Biochemist: The target is a bacterial mRNA interferase, and the binder is an antibody Fv.

Target: MNRGDVYWVNLDPTTGSEINKLRPCVLVGATPINQARRTVVVVPLSTSATARPPITISVSCLGKQVTAVCDQIRTVDKSRLKNVAGSLSDKDLNALDDGLRQILCL

Starting Fv: VH: EVQLLESGGGLVQPGGSLRLSCAVSGITFSISYFNWVRQAPGKGLEWIGIINDDGSTDYATWAKGRFTISRDNSKNTVYLQMNSLRAEDTAVYYCARIDFSGPIPIPLDLWGQGTLVTVSS VL: DIQMTQSPSSVSASVGDRVTITCQSSPSISDEDLSWYQQKPGKAPKLLIYEARTLQSGVPSRFSGSGSGTDFTLTISSLQPEDFATYYCGGEDDNTYIYTFGGGTKVEIK

Co-folded model of the target and the binder:
Amino acid sequence: MNRGDVYWVNLDPTTGSEINKLRPCVLVGATPINQARRTVVVVPLSTSATARPPITISVSCLGKQVTAVCDQIRTVDKSRLKNVAGSLSDKDLNALDDGLRQILCL
Amino acid sequence: EVQLLESGGGLVQPGGSLRLSCAVSGITFSISYFNWVRQAPGKGLEWIGIINDDGSTDYATWAKGRFTISRDNSKNTVYLQMNSLRAEDTAVYYCARIDFSGPIPIPLDLWGQGTLVTVSS
Amino acid sequence: DIQMTQSPSSVSASVGDRVTITCQSSPSISDEDLSWYQQKPGKAPKLLIYEARTLQSGVPSRFSGSGSGTDFTLTISSLQPEDFATYYCGGEDDNTYIYTFGGGTKVEIK
Repeated sequence: MNRGDVYWVNLDPTTGSEINKLRPCVLVGATPINQARRTVVVVPLSTSATARPPITISVSCLGKQVTAVCDQIRTVDKSRLKNVAGSLSDKDLNALDDGLRQILCL
Repeated sequence: EVQLLESGGGLVQPGGSLRLSCAVSGITFSISYFNWVRQAPGKGLEWIGIINDDGSTDYATWAKGRFTISRDNSKNTVYLQMNSLRAEDTAVYYCARIDFSGPIPIPLDLWGQGTLVTVSS
Repeated sequence: DIQMTQSPSSVSASVGDRVTITCQSSPSISDEDLSWYQQKPGKAPKLLIYEARTLQSGVPSRFSGSGSGTDFTLTISSLQPEDFATYYCGGEDDNTYIYTFGGGTKVEIK
């Protein structure tokens, strides 16, 4: 489970405007922490969201342009992770990092 | 090769019950989502419901209460239990999957051949 | 449950014609939730287009999808003899997996 890997994640149950259902999510936690902990930190990807940095970031996964929804970053138990769905390039992961840094005031 | 194969159709009297099966091969059954869809003779497609990998279900409003979807991961099989059957339930019943192999879900990309249910006296 | 209103119910056209089929959702749906299916007599449906405009693998480029929100369109740019079939739109609810098909459009070759 490497930082930048994309997994299918069951995000249900949710409430309101929270992204729900089985969705591709990128692992954004450090790789050693992902390997050592029972939970991982993810950012969901969406095809319906318009990219508006820093909140939503356009990224590419398996040749498809999708939008990382940074303000919906969350922790999930590893049991919610299903199949690997690809990984982000270093460029896209850096853009995602910049977006996360801004919305989290780091 | 991925296959979905429905079975269990046949003739049943009004008020009766019937259980359909969908046998699944060539895909990872335990993580796959499966749908039931029906089509009355000469009519359009009608979605019945879905079962996800953990057994949670959603149904069309008209199907709720009479139809129940279940799965048996040890047999790679999805079931449709139909109760209180009526003449208007006469249809070909299909199972179909959602494909999660890529970065987005691909809805109903693979269908079985269907099984005919006839509700008649 | 969402409602999908499809039109026309049938169309008769010649080989080489452009055919347009429309689908209206109530309420509006995300593009990622709209798909198009082809069904030939005696066969199961076949996915043509998902996410409103993405062609499924193996589908000829003469098929295209367009639209968003409440109004979606399937276009066959140059009708071929093998395109004789019934076409359905399908939509998934944004918050659940509840799905709805349109009423279908029968395409007949003159």

Where is the site?

Structural biologist: It spans target strands bearing Trp8, Leu22 and Cys61, and loops bearing Asn20, Lys21 and Lys82. Numbering is sequential along each chain, not by an antibody scheme. Structures and binding effects alike are computed rather than measured, and may be mistaken.

Biochemist: The first step is light-chain T54V, in CDR-L2, where Thr54 only grazes target Lys64. What happens?

Structural biologist: The mutation is predicted to be neutral, so the parent, our best design so far, stays. Valine also grazes Lys64, suggesting a peripheral position, although light-chain Glu32 loses a hydrogen bond to the target's Thr47 backbone.

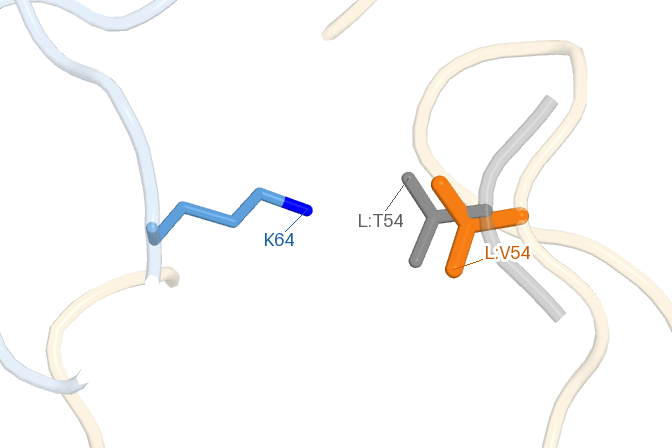
Light-chain T54V beside target Lys64, with the old side chain gray, the new one orange and the target blue. Here and below, any dashes link polar atoms that lie close in one sampled model; only those that persist from model to model count as bonds in the text.

Biochemist: And heavy-chain D54S? This CDR-H2 aspartate just brushes target Asn10.

Structural biologist: That is predicted to be damaging and is dropped. No reliable pose emerges, and so faint a contact doesn't explain the loss.

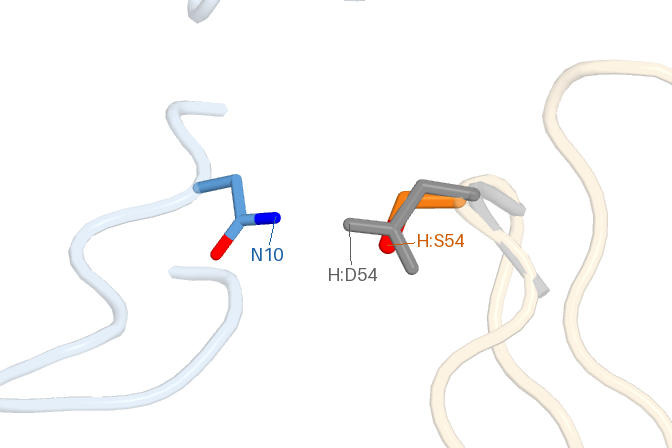
Heavy-chain D54S, laid onto the parent's pose, near target Asn10.

Biochemist: In CDR-L3, light-chain Tyr97 lies against target Lys21 and hydrogen-bonds to the Leu22 backbone. What about Y97R?

Structural biologist: It is predicted to be severely deleterious, so tyrosine stays. The variant cannot be placed with confidence. Plausibly, trading a ring for a positive charge beside Lys21 costs packing and adds repulsion.

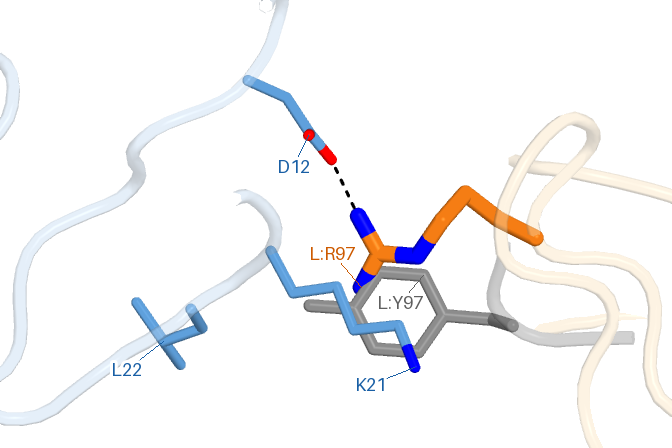
Light-chain Y97R with target Asp12, Lys21 and Leu22.

Biochemist: Nearby, light-chain Asn95 hydrogen-bonds through its backbone to target Asn20. How does N95R fare?

Structural biologist: It is predicted to be beneficial and becomes the parent. Arginine rests on Asn20 and hydrogen-bonds to target Thr14 and the backbones of Gly16 and Glu18. Its length and multiple donors probably let it engage more of that loop. Heavy-chain Pro103 also gains contact with target Lys64.

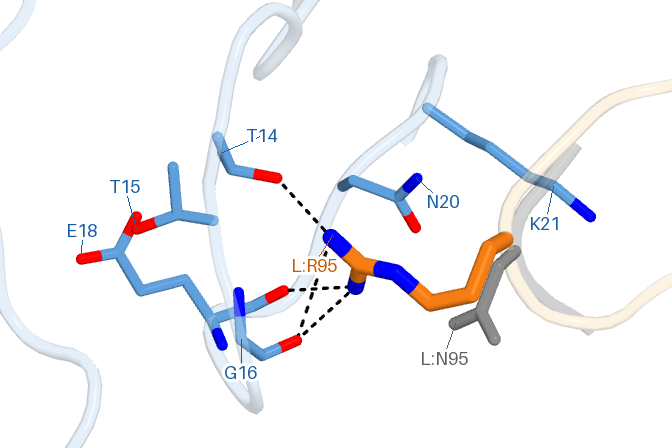
Light-chain N95R with target Thr14, Gly16, Glu18 and Asn20.

Biochemist: Heavy-chain Y33F removes a hydroxyl from the CDR-H1 ring touching target Leu22. Does that matter?

Structural biologist: The change is predicted to be tolerated, with no gain, and the parent stands. Phenylalanine keeps the Leu22 contact, so the ring seems sufficient. Heavy-chain Phe100 adds a backbone hydrogen bond to target Asn83.

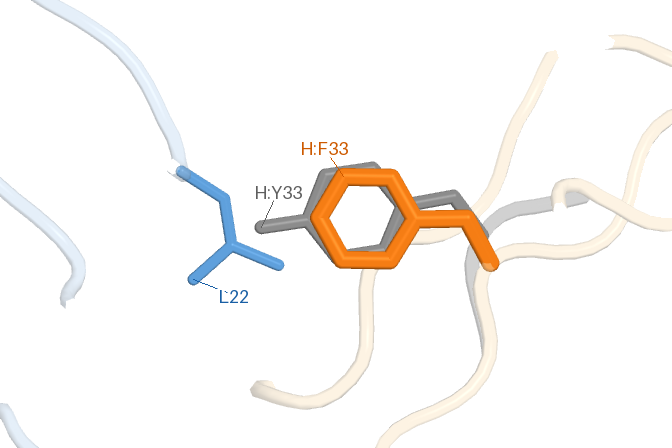
Heavy-chain Y33F beside target Leu22.

Biochemist: What of light-chain R95S, replacing the arginine that reaches target Thr14, Gly16, Glu18 and Asn20?

Structural biologist: Serine is predicted to be damaging, so arginine remains. It makes only a backbone hydrogen bond to Asn20, presumably being too short to reach further. Heavy-chain Gly102 also loses its bond to target Trp8, and light-chain Glu32 its salt bridge to target Arg23.

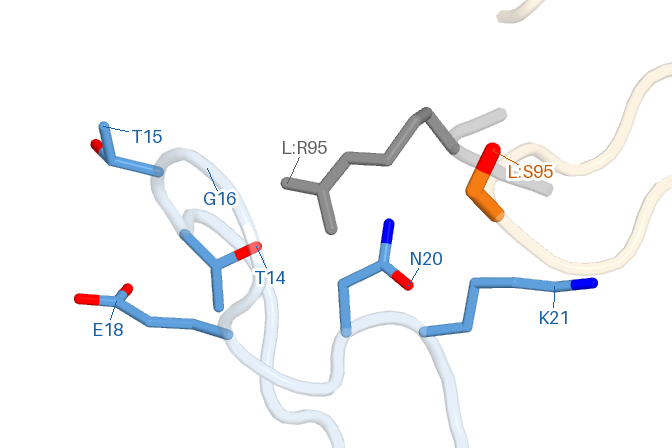
Light-chain R95S with target Thr14, Gly16, Glu18 and Asn20.

Biochemist: Its neighbor, light-chain Asp94, hardly meets target Asn20 and Lys21. What does D94G do?

Structural biologist: It is predicted to be highly damaging and is discarded. There is no dependable pose, and those slight contacts don't account for the effect. Glycine might loosen CDR-L3, or the lost negative charge might matter near Lys21.

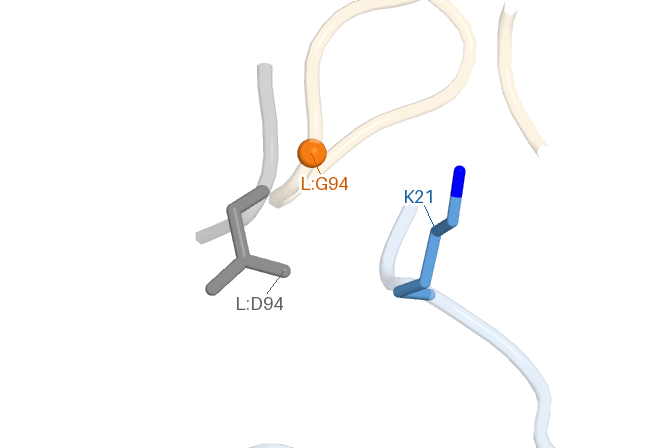
Light-chain D94G near target Lys21.

Biochemist: In CDR-H3, heavy-chain Pro105 sits against target Trp8. And P105R?

Structural biologist: This mutation is predicted to be advantageous and is carried forward. Arginine still lies against Trp8, and heavy-chain Phe100 gains a backbone hydrogen bond to target Asn83. The new charge sits close to target Lys21 and Arg23, so I infer that arginine's fit against the aromatic ring outweighs some repulsion.

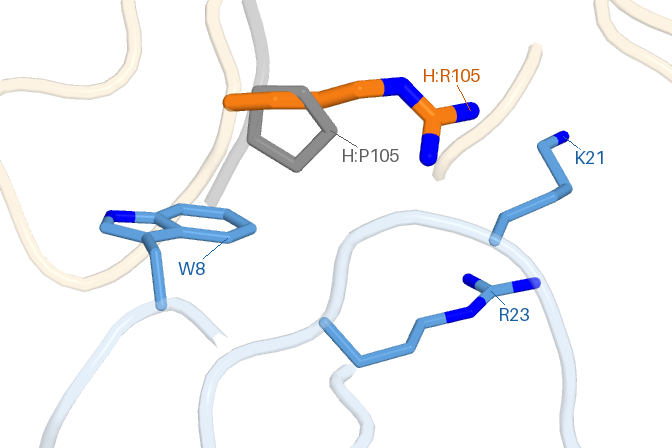
Heavy-chain P105R with target Trp8, Lys21 and Arg23.

Biochemist: In this parent, light-chain Arg95 contacts target Gly16, Glu18 and Asn20. What about reverting it with R95N?

Structural biologist: The reversion is predicted to be deleterious and isn't kept. Like serine, asparagine holds only the backbone bond to Asn20, again suggesting that reach matters. Heavy-chain Ile104 also loses contact with target Lys64.

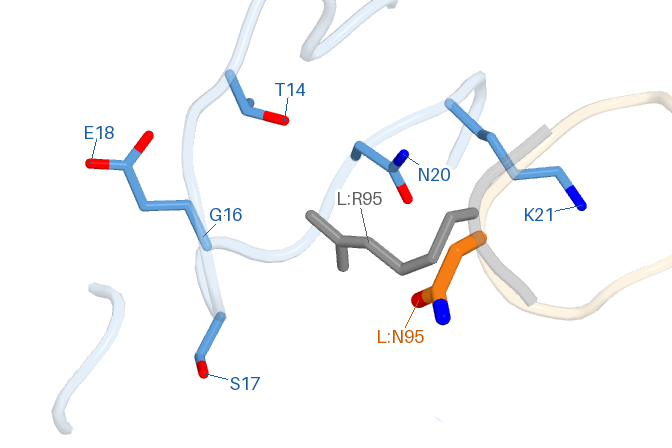
Light-chain R95N with target Gly16, Glu18 and Asn20.

Biochemist: Heavy-chain Asp53, in CDR-H2, forms a salt bridge with target Lys82. How does D53M compare?

Structural biologist: Methionine is predicted to be damaging, and aspartate stays. It leans on Lys82 but cannot pair with its charge, and packing apparently doesn't compensate.

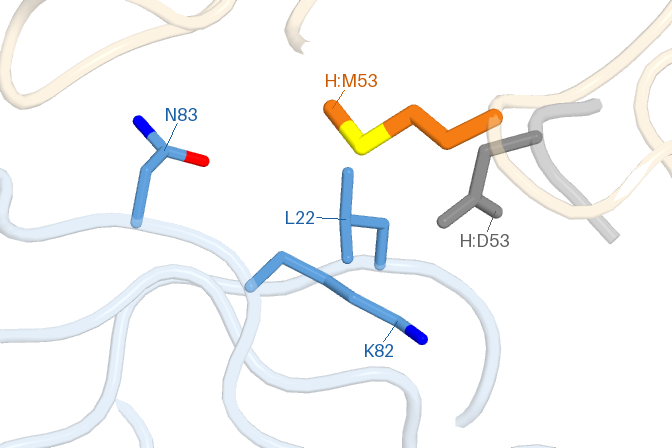
Heavy-chain D53M with target Leu22, Lys82 and Asn83.

Biochemist: Heavy-chain R105E reverses the charge of the residue lying on target Trp8, near Lys21 and Arg23. What follows?

Structural biologist: The reversal is predicted to be deleterious, leaving arginine in place. Glutamate scarcely reaches Trp8 and forms no salt bridge with either basic residue. Covering the ring seems to count for more than matching nearby charges.

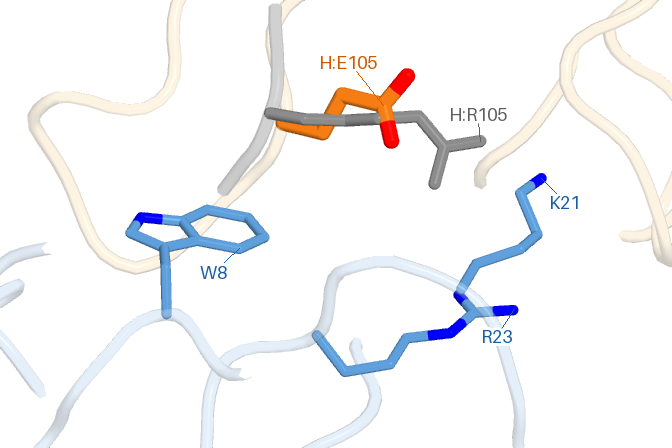
Heavy-chain R105E with target Trp8, Lys21 and Arg23.

Biochemist: Light-chain Thr96, in CDR-L3, hydrogen-bonds through its backbone to target Lys21. What about T96E?

Structural biologist: It is predicted to be damaging and is set aside. The backbone bond persists and no salt bridge appears, so the contacts leave the loss unexplained.

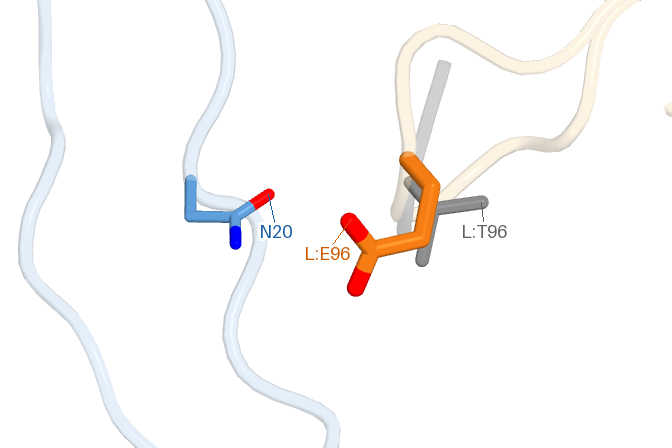
Light-chain T96E near target Asn20.

Biochemist: And light-chain T96Q, putting an uncharged amide at that same contact with target Lys21?

Structural biologist: Glutamine is also predicted to be deleterious, so threonine stays. The backbone bond survives, and light-chain Glu32 even gains one to the target's Ser48 backbone. Since both replacements are longer and lack threonine's beta branch, its compact shape may support the loop.

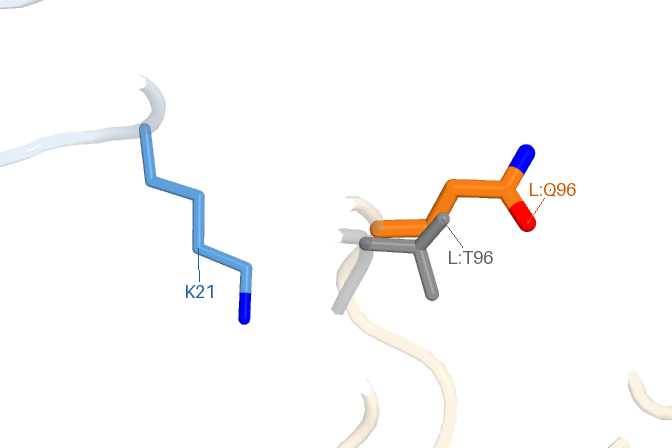
Light-chain T96Q near target Lys21.

Biochemist: Heavy-chain Pro103, in CDR-H3, nestles against target Cys61 and Leu62. What does P103I bring?

Structural biologist: Isoleucine is predicted to be beneficial and joins the parent. It keeps both contacts and adds target Pro24 and Lys64, probably filling this largely nonpolar patch more fully. Meanwhile, the backbone bond to target Asn20 shifts from light-chain Arg95 to Asp94.

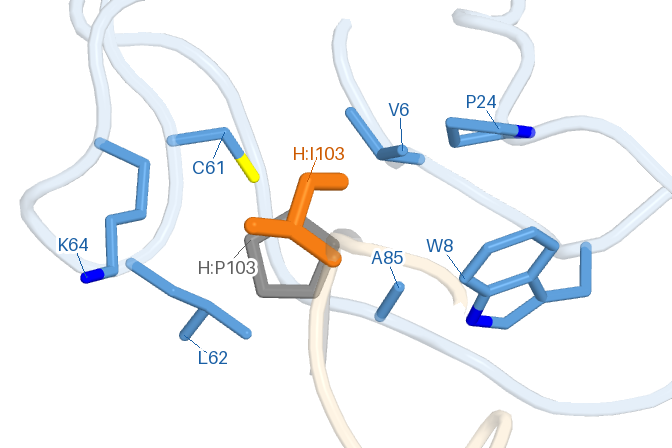
Heavy-chain P103I with target Pro24, Cys61, Leu62 and Lys64.

Biochemist: In CDR-L1, light-chain Glu32 salt-bridges target Arg23, hydrogen-bonds to Thr47 and touches Ser48. How about E32T?

Structural biologist: That step is predicted to be neutral, and the parent is unchanged. Threonine retains only the Ser48 contact. Perhaps glutamate's polar bonds do little more than repay the cost of shedding water.

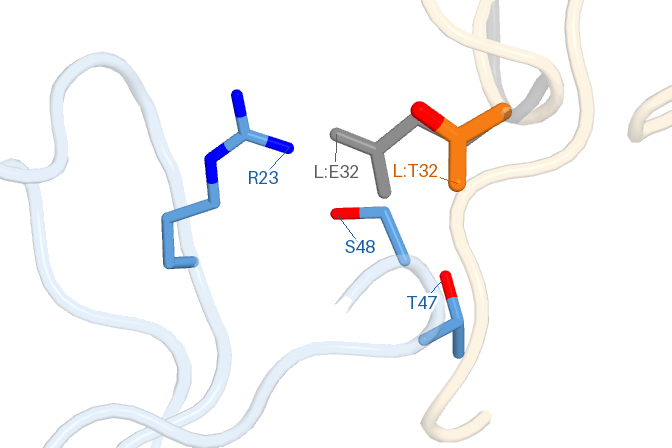
Light-chain E32T with target Arg23, Thr47 and Ser48.

Biochemist: Which design comes out best overall?

Structural biologist: The one combining light-chain N95R with heavy-chain P103I+P105R. Its predicted binding is far better than the starting design's, and its interface is modelled with confidence.

Final Fv: VH: EVQLLESGGGLVQPGGSLRLSCAVSGITFSISYFNWVRQAPGKGLEWIGIINDDGSTDYATWAKGRFTISRDNSKNTVYLQMNSLRAEDTAVYYCARIDFSGIIRIPLDLWGQGTLVTVSS VL: DIQMTQSPSSVSASVGDRVTITCQSSPSISDEDLSWYQQKPGKAPKLLIYEARTLQSGVPSRFSGSGSGTDFTLTISSLQPEDFATYYCGGEDDRTYIYTFGGGTKVEIK

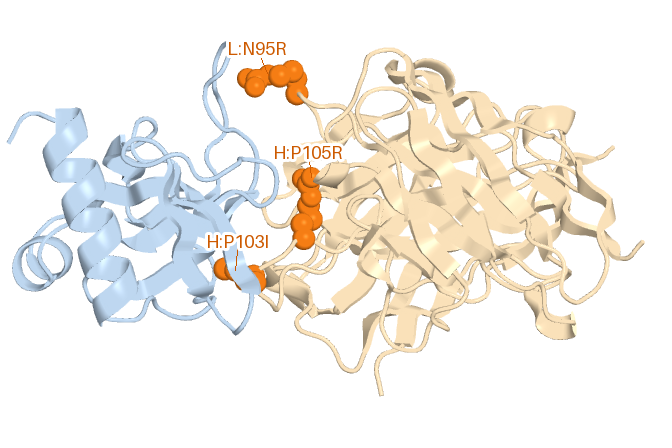
The whole final complex, with the target pale blue, the binder pale orange and the side chains that differ from the start as orange spheres.

Biochemist: So what does this target want from a binder?

Structural biologist: The predictions favor a branched hydrophobic residue at heavy-chain 103, against target Pro24, Cys61 and Leu62, and arginine at heavy-chain 105, over target Trp8. At light-chain 95 they favor a long hydrogen-bond donor that reaches the target loop around Gly16. Heavy-chain Phe100 also covers target Trp8 and Leu22, though no step tests it.

They favor keeping heavy-chain Asp53 opposite target Lys82 and light-chain Tyr97 against target Lys21. Heavy-chain Asp54 and light-chain Asp94 and Thr96 are preferred too, despite little side-chain contact. There appears to be some latitude at heavy-chain 33 and light-chain 32 and 54.

They disfavor shortening light-chain 95, placing glycine at light-chain 94 or arginine at light-chain 97, and adding glutamate at heavy-chain 105 or light-chain 96 merely because the target has positive charges nearby.